A binder for this site had to cover a stretch of aromatic and aliphatic side chains while accommodating the charges around it, with arginine and lysine on one side and glutamates on the other. Burying nonpolar surface is generally favorable, but burying a charge without a partner is costly. The target was a helix-turn-helix conjugative transposon-like domain-containing protein from Listeria, possibly just one domain of it.

Target sequence: MREKLRNHTLLEYEIIEQATQGDIFAVRYVLEYFGSYISKLATRKLYDEFGVCQVVVDHDLKSRIESRLISKIFEFNLEY

The starting design, a 90-residue minibinder: SKRELIARGRRRVDERGGRYGPLFAELHRRVLDAMEAVESADPEEEARLREELIDHQLAFAIFQAALTSARSSSPEARERARRSLERYLQ

Modelled complex:
């Protein structure tokens, strides 16, 4: 389970806390940390004019998912 | 298969209450329930249920990262992360 993030060190708690408090650089860092995960969630199957299936990132969906992640970050620490 | 992934996830939740305690186990359960709902969805509901699944998956990812990092930080950080998850689940 920990190895699911094997190409990254653990996201330091201080960075997460700064992001929950609205630090824009911390928020960007968290978005980048989860970038490949978000892209995977935004992946769709599309068929070209020859009927060949292509797996592509839906960038509109990706933007919406990024916005939701930011909302979750702020829900994490709303009471402080 | 997706059904097999769901079944495996449910066994892991049942066996030990989840890696980070009962609150995280509840969050994990919500993801699994949402996955199952998408698998069983009528066409009219599928898009809505997929949006709900994504919402649960994002919550799972951020709280997993926070709980993991807080274990090596301080007792105050661990308690803050636990309370935040508790509030989210209410």
């Amino acid at each position: 389970m920990r190895e699911k993030l094997r190409n990254h060190t653990l996201l330091e708690y201080e960075i997460i806390e700064q992001a929950t408090q609205g630090d824009i650089f911390a928020v960007r860092y968290v978005l980048e940390y989860f970038g490949s995960y978000i892209s995977k969630l935004a992946t769709r199957k599309l068929y070209d004019e020859f009927g060949v299936c292509q797996v592509v990132v839906d960038h509109d969906l990706k933007s919406r998912i990024e916005s939701r992640l930011i909302s979750k970050i702020f829900e994490f620490n709303l009471e402080y | 298969s997706k059904r097999e992934l769901i079944a495996r996830g449910r066994r892991r939740v049942d066996e030990r209450g989840g890696r980070y305690g009962p609150l995280f186990a509840e969050l994990h359960r919500r993801v699994l329930d949402a996955m199952e709902a998408v698998e069983s969805a009528d066409p009219e509901e599928e898009a809505r249920l997929r949006e709900e699944l994504i919402d649960h998956q994002l919550a799972f990812a951020i709280f997993q990262a926070a709980l993991t990092s807080a274990r090596s930080s301080s007792p105050e950080a661990r308690e803050r992360a636990r309370r935040s998850l508790e509030r989210y689940l209410q």

Every structure here was predicted, and every verdict on binding was computed from those models, not measured. Each variant was made from, and compared with, the best design so far, called the template.

## Variant 1: E51K, Q57E

Together, E51K and Q57E were predicted to be damaging. E51, on binder helix 3, had formed salt bridges with target R64 and R68, whereas lysine found no lasting partner. The bridge from binder D55 to target K72 also vanished. Position 57 only grazed the target either way, so charge repulsion at 51 was the likelier cause.

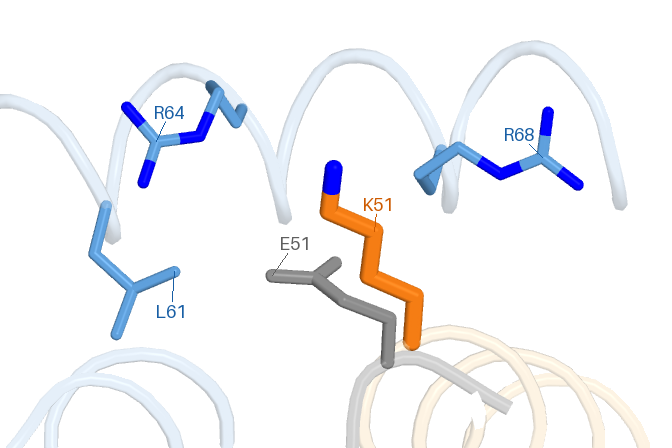
E51K beside target L61, R64 and R68, with the old side chain in gray, the new one in orange and target residues in blue. Here and below, any dashes link polar atoms that lie close in one sampled model; some don't hold up in repeat predictions, and the text doesn't count them.

## Variant 2: R19V, E51D

R19V with E51D was predicted to be tolerated, with no clear change, so the template stayed. Binder loop position 19 made no stable contact before or after. The shorter aspartate lost target R64 but kept a salt bridge and a backbone hydrogen bond with R68, suggesting that one charge pair sufficed here.

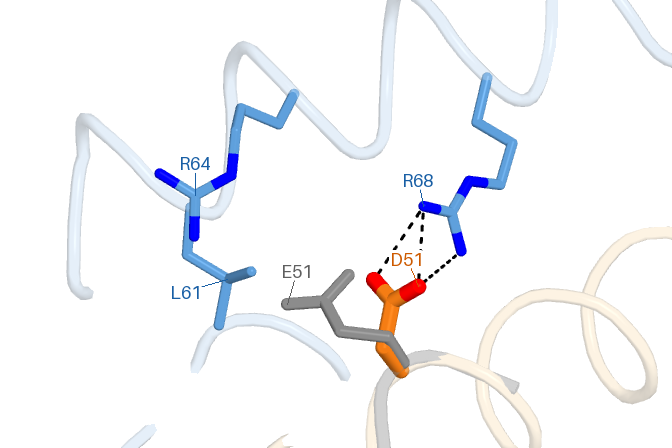
E51D with target L61, R64 and R68.

## Variant 3: A61S, R83E

The mutations A61S and R83E were expected to hurt. On helix 3, A61 had rested against target F34 and Y37; serine kept F34 and hydrogen-bonded to Y37. Position 83, on helix 4, remained at the fringe of target Y80. The new bond may not have repaid the cost of taking a hydroxyl out of water, though neither mutation was tested alone.

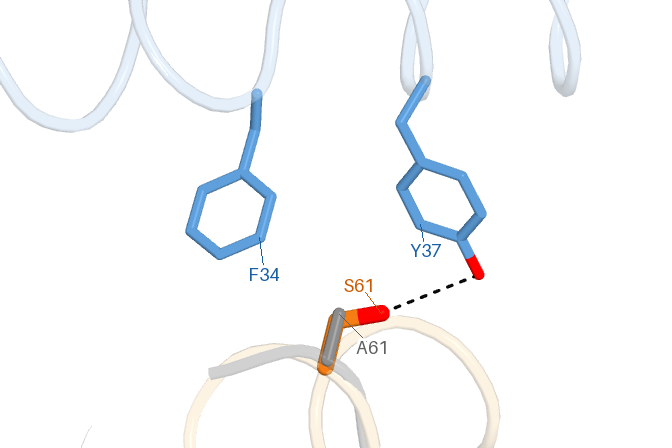
A61S with target F34 and Y37.

## Variant 4: R12G, F63P, A66M

Combining R12G, F63P and A66M was predicted to be damaging. On helix 3, P63 still met target F76, and M66 added target Y13 to alanine's partners, I16 and F76. However, binder Y88 lost its hold on target K72. Position 12, on helix 1, had no steady partner. Proline and glycine both tend to destabilize helices, which could have outweighed any added contact.

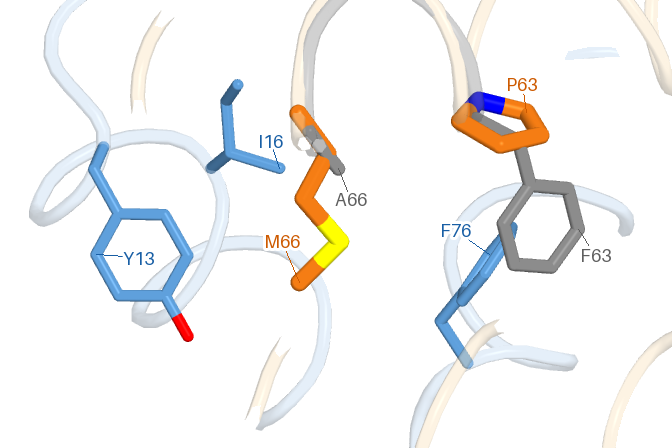
A66M and F63P with target Y13, I16 and F76.

## Variant 5: R12V, S69T

R12V and S69T were expected to help, and both entered the template. At the end of helix 3, S69 had hydrogen-bonded to the backbone of target L11 and Y13. Threonine lacked those bonds in this model and lay against E12 and Y13. Elsewhere, binder Q57 gained a backbone hydrogen bond with target Y37, binder Y88 lost its packing against target K72, and V12 stayed out of the interface. This mixed exchange did not clearly explain the gain.

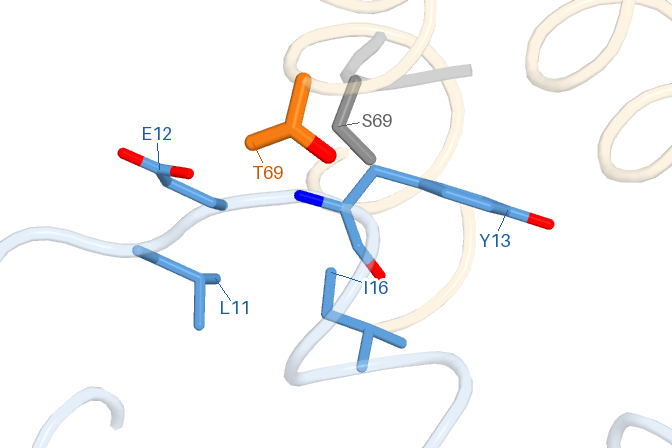
S69T with target L11, E12, Y13 and I16.

## Variant 6: T69I, R87E

T69I paired with R87E was predicted to be severely damaging. The binder could no longer be placed reliably, so no new contacts could be read. Isoleucine removed the hydroxyl next to target E12 and Y13, while R87E put an acid on helix 4 near target E79. Either might have been responsible.

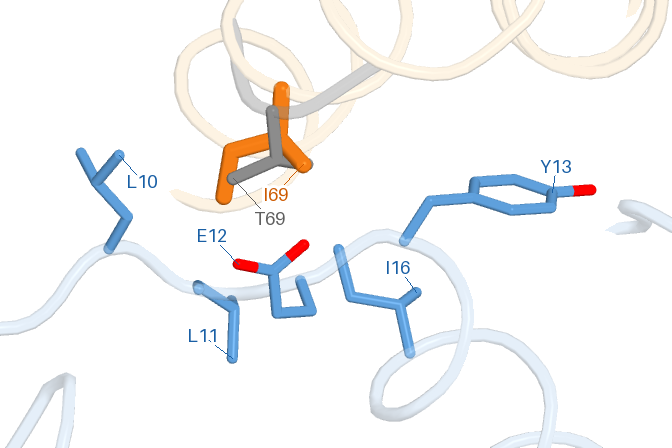
T69I with target L10, L11, E12, Y13 and I16.

## Variant 7: D55M, A66M

Two methionines on helix 3, from D55M and A66M, were predicted to be advantageous and were carried forward. D55 had bridged to target R68 and touched K72; M55 instead lay along I65 and R68, while binder E52 took up a salt bridge with R68. Where A66 had met target I16 and F76, M66 reached Y13, I16 and L78.

Neighbors shifted too: binder I54 gained target L41, and binder L58 lost target I65 and R68. Long, flexible side chains plausibly covered more nonpolar surface while the target's arginine remained paired. A66M had also appeared in the unfavorable variant 4, a reminder that a combined result cannot be assigned to one mutation.

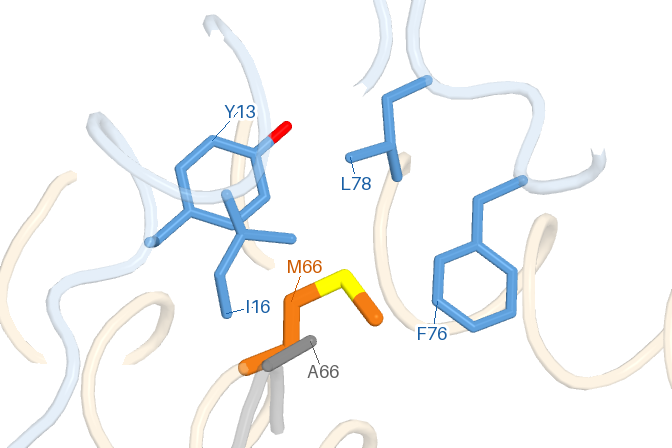
A66M with target Y13, I16, F76 and L78.

## Variant 8: E51D, L58V, R80M

E51D, L58V and R80M were expected to hurt badly, and no trustworthy complex emerged. In the template, L58 on helix 3 touched target Y37 and I38. R80 on helix 4 bridged to target E17 and hydrogen-bonded to Y13 and the L78 backbone, which methionine could not reproduce. Because E51D had been tolerated earlier, suspicion fell on the other two, although the template had since changed.

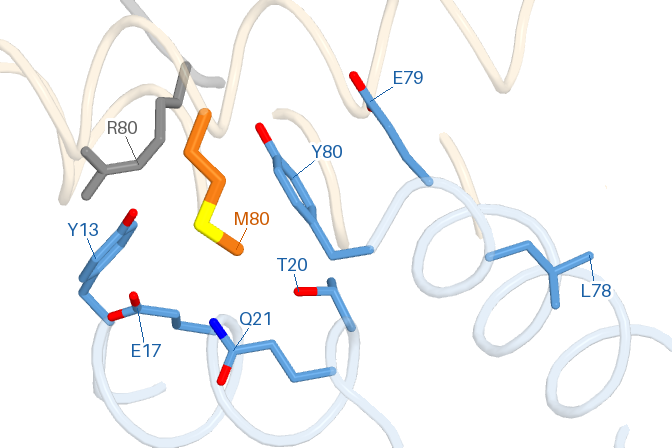
R80M with target Y13, E17, T20, Q21, L78, E79 and Y80.

## Variant 9: M55R, A81I, R87G

The set M55R, A81I and R87G was predicted to be highly damaging, leaving the binding geometry unresolved. Arginine at 55 would have brought positive charge up to target R68. Glycine removed the side chain that had bonded to the backbone of target N77, and isoleucine added bulk near target Y13 and L78. Repulsion and a lost hydrogen bond were both plausible causes.

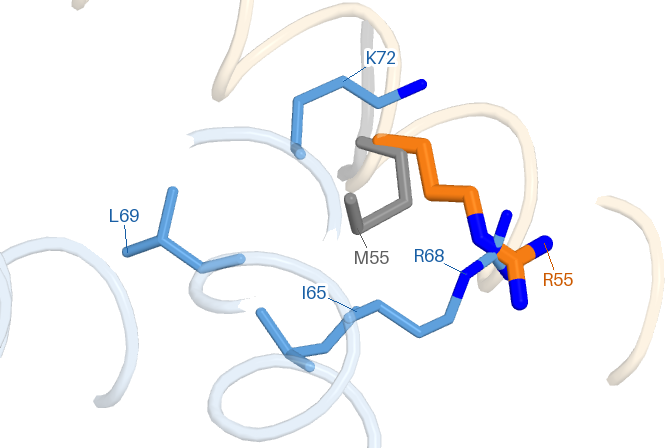
M55R laid onto the earlier design's pose, with target I65, R68, L69 and K72.

## Variant 10: L58I, A70Y, A81N

Introducing L58I, A70Y and A81N was expected to hurt greatly. Without a dependable model, only the old contacts offered clues. Isoleucine changed the branching of the side chain facing target Y37 and I38. Tyrosine may have crowded the loop where A70 met target Y13, and asparagine placed a polar group near that same ring.

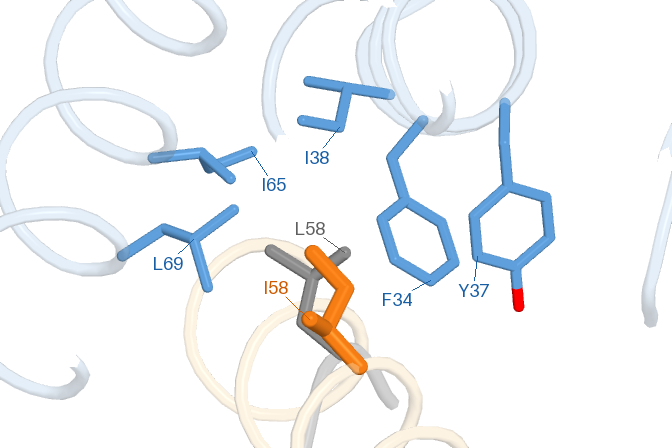
L58I with target F34, Y37, I38, I65 and L69.

## Variant 11: M66K, R87A

M66K and R87A were predicted to be very damaging, and the binder's placement became uncertain. Lysine resembles methionine in length, but would have carried a charge in among target Y13, I16 and L78. Alanine could not replace the hydrogen bond from R87 to target N77, so both changes may have contributed.

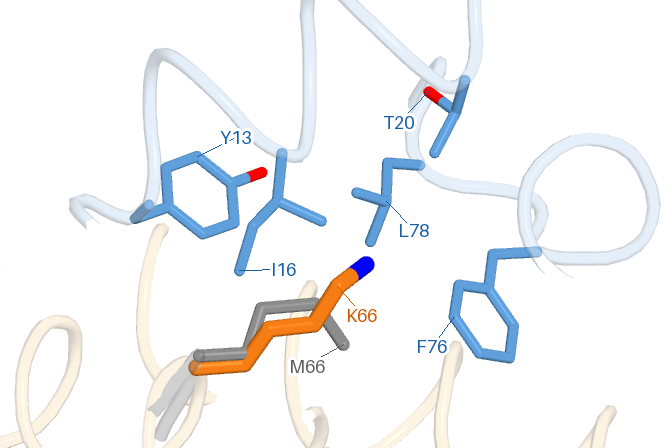
M66K laid onto the earlier design's pose, with target Y13, I16, T20, F76 and L78.

## Variant 12: R50L, M66Y

R50L with M66Y was expected to hurt sharply. No convincing arrangement of the chains was found. R50, on helix 3, had hydrogen-bonded to the backbone of target T43, which a leucine side chain cannot do. A rigid tyrosine may also have fitted poorly where methionine could bend among target Y13, I16 and L78.

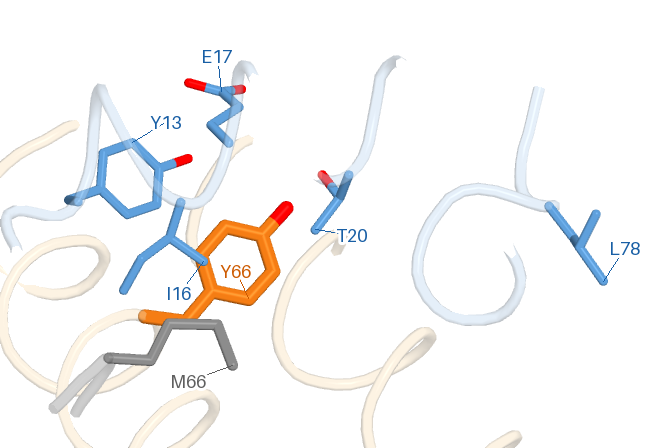
M66Y with target Y13, I16, E17, T20 and L78.

## Variant 13: R50K, E51L, R87L

Taken together, R50K, E51L and R87L were predicted to be severely damaging, with the complex left ill-defined. Leucine at 51 could not pair with target R64 and R68, and leucine at 87 offered no side-chain donor to target N77. Lysine kept the charge at 50 but shortened its reach toward target T43. Losing several polar links at once probably mattered.

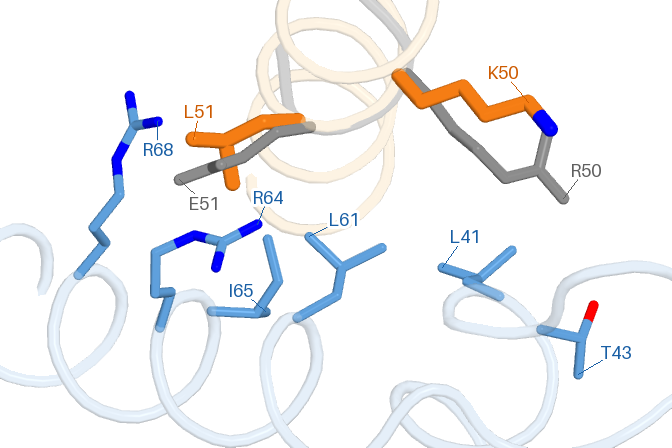
E51L and R50K laid onto the earlier design's pose, with target L41, T43, L61, R64, I65 and R68.

## Variant 14: I62V, T69A

I62V and T69A, both on helix 3, were expected to hurt. I62 had spanned target F34 and F76, but valine reached only F34. In this template, T69 hydrogen-bonded to the backbone of target L11 and Y13 and touched L10 and E12; alanine merely lay against Y13. Shorter reach and the missing hydroxyl were both reasonable explanations.

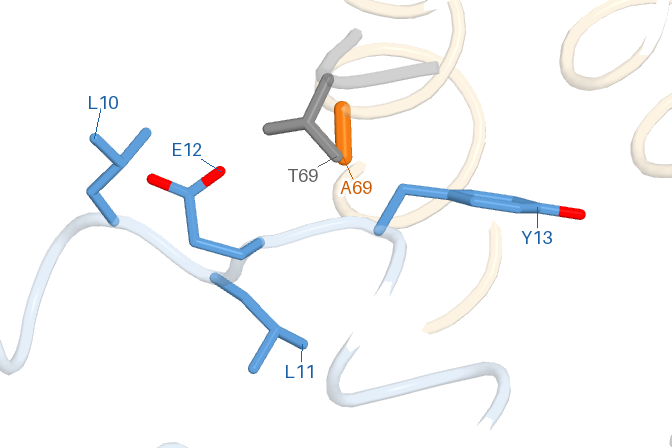
T69A with target L10, L11, E12 and Y13.

## Variant 15: M55E, I62G, F63L

The combination of M55E, I62G and F63L was predicted to be strongly damaging and gave no reliable docking. Glycine deleted the side chain between target F34 and F76, leucine replaced a ring that had met F76, and glutamate put a charge beside target I65. Even if that glutamate could pair with target R68, helix 3 had probably lost too much of its nonpolar face.

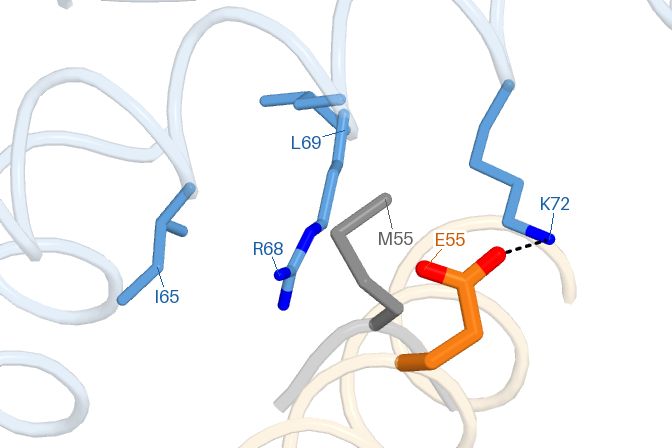
M55E with target I65, R68, L69 and K72.

## Variant 16: I62E, M66A

I62E and M66A were expected to hurt severely, and the chains could not be positioned with certainty. A carboxylate at 62 would have faced target F34 and F76, neither of which could balance its charge. Alanine at 66 also gave up methionine's reach toward target Y13 and L78.

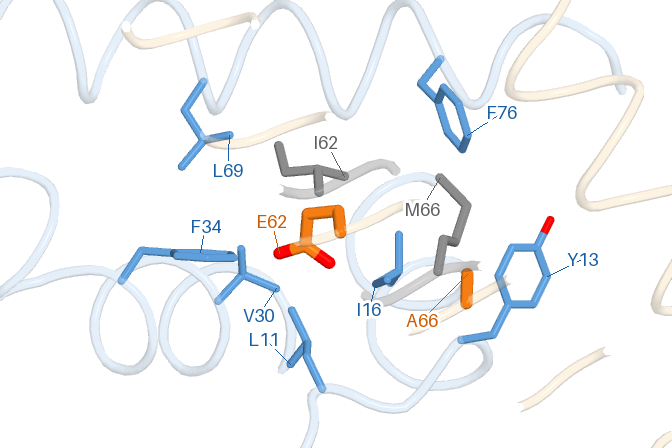
I62E and M66A with target L11, Y13, I16, V30, F34, L69 and F76.

## Variant 17: I62L, M66A, R87Q

I62L, M66A and R87Q were predicted to be highly damaging. This time the new contacts could be read. L62 met target I16 in place of F34 and F76, A66 only brushed target Y13 and I16, and Q87 lost the bond to target N77. Binder R80 also slipped off target Y80. Several chemically mild substitutions appeared to add up to a much looser fit.

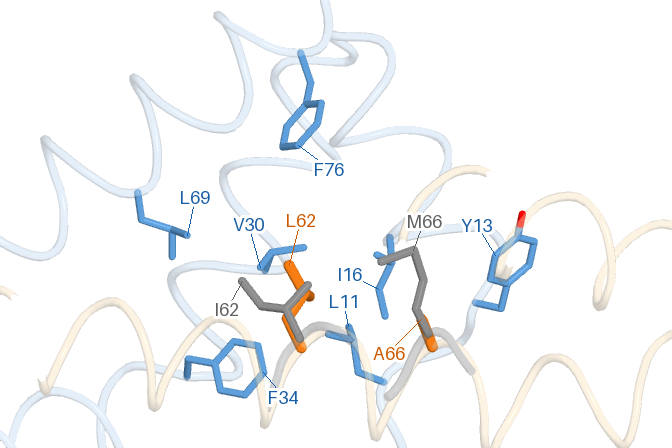
I62L and M66A with target L11, Y13, I16, V30, F34, L69 and F76.

## Variant 18: A65I, A77K, A81V

A65I, A77K and A81V were expected to help, and all three joined the template. On helix 3, A65 had scarcely reached target L11 and I16, whereas isoleucine settled against both and against E12. On helix 4, K77 kept the contact with target Y13 and added a salt bridge to E14, which lost its hydrogen bond with binder S73. V81 closed the gap to target Y13. Filling spare room and matching a nearby charge probably both contributed, but their shares could not be separated.

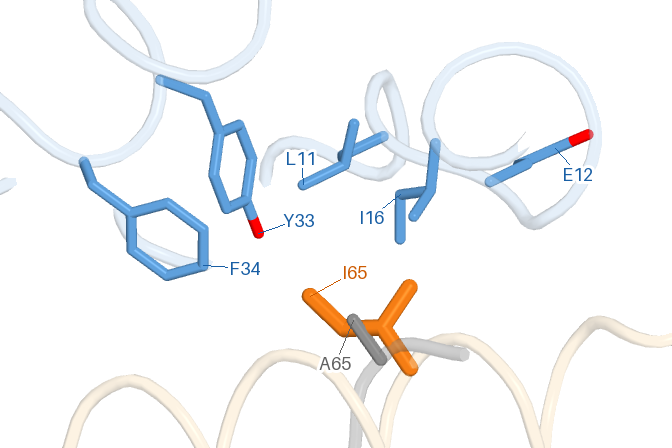
A65I with target L11, E12, I16, Y33 and F34.

## Variant 19: I62V, A70P

I62V with A70P was predicted to be very damaging. Valine retained target I16 but lost F34 and F76, and proline lost alanine's contact with target Y13. Nearby, binder T69 let go of target E12 and the Y13 backbone, and the bridge from binder K77 to target E14 broke. Proline may have reshaped the loop, compounding the shorter reach at 62.

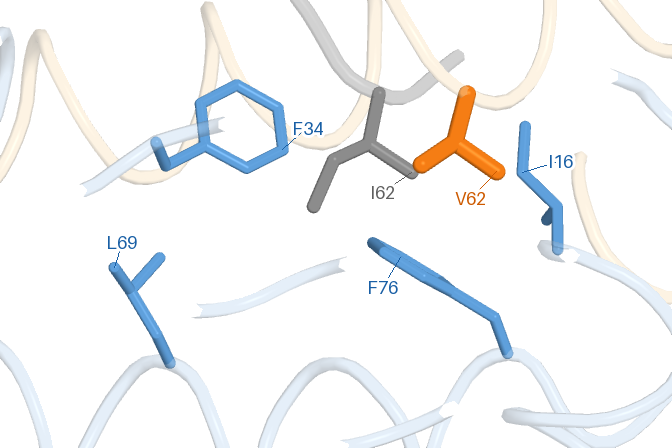
I62V with target I16, F34, L69 and F76.

## The resulting design

Variant 18 was the best overall, with a confidently modelled interface and predicted binding far better than that of the starting design. It carried R12V, D55M, A65I, A66M, S69T, A77K and A81V.

Final sequence: SKRELIARGRRVVDERGGRYGPLFAELHRRVLDAMEAVESADPEEEARLREELIMHQLAFAIFQIMLTTARSSSPEKRERVRRSLERYLQ

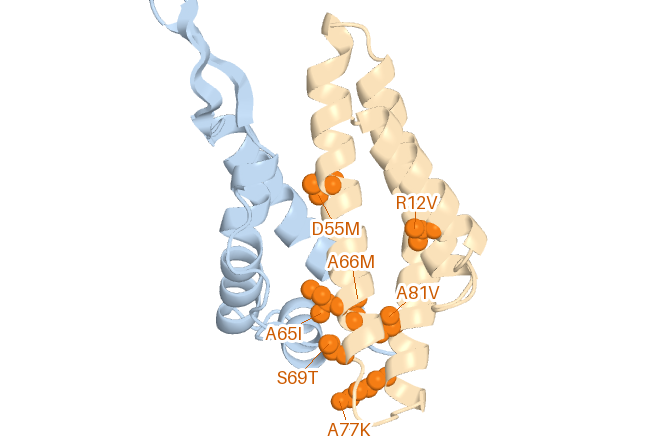
The whole final complex, with the target in pale blue, the binder in pale orange and side chains that differ from the start as orange spheres.

The predictions favored a closely fitted nonpolar face on binder helix 3. At its center, L58 met target F34, Y37 and I38, a small A61 sat against F34, I62 spanned I16, F34 and F76, and F63 lay against F76. Methionines at 55 and 66 and isoleucine at 65 extended that face, while binder A70 and V81 flanked target Y13.

Around this core, the models favored complementary charges: acids at binder 51 and 52 facing the target's R64 and R68 pair, and bases at 77 and 80 for target E14 and E17. Binder R50, T69, S84 and R87 supplied hydrogen bonds to the target backbone.

Since mutations always came in groups, these preferences remained inferences. On that footing, the predictions argued against positive charge at 51 or 55, polar or charged groups at 61, 62 or 66, shortening or reshaping 58 and 62, removing the polar anchors, and placing proline or tyrosine at 70 or helix breakers in helix 3.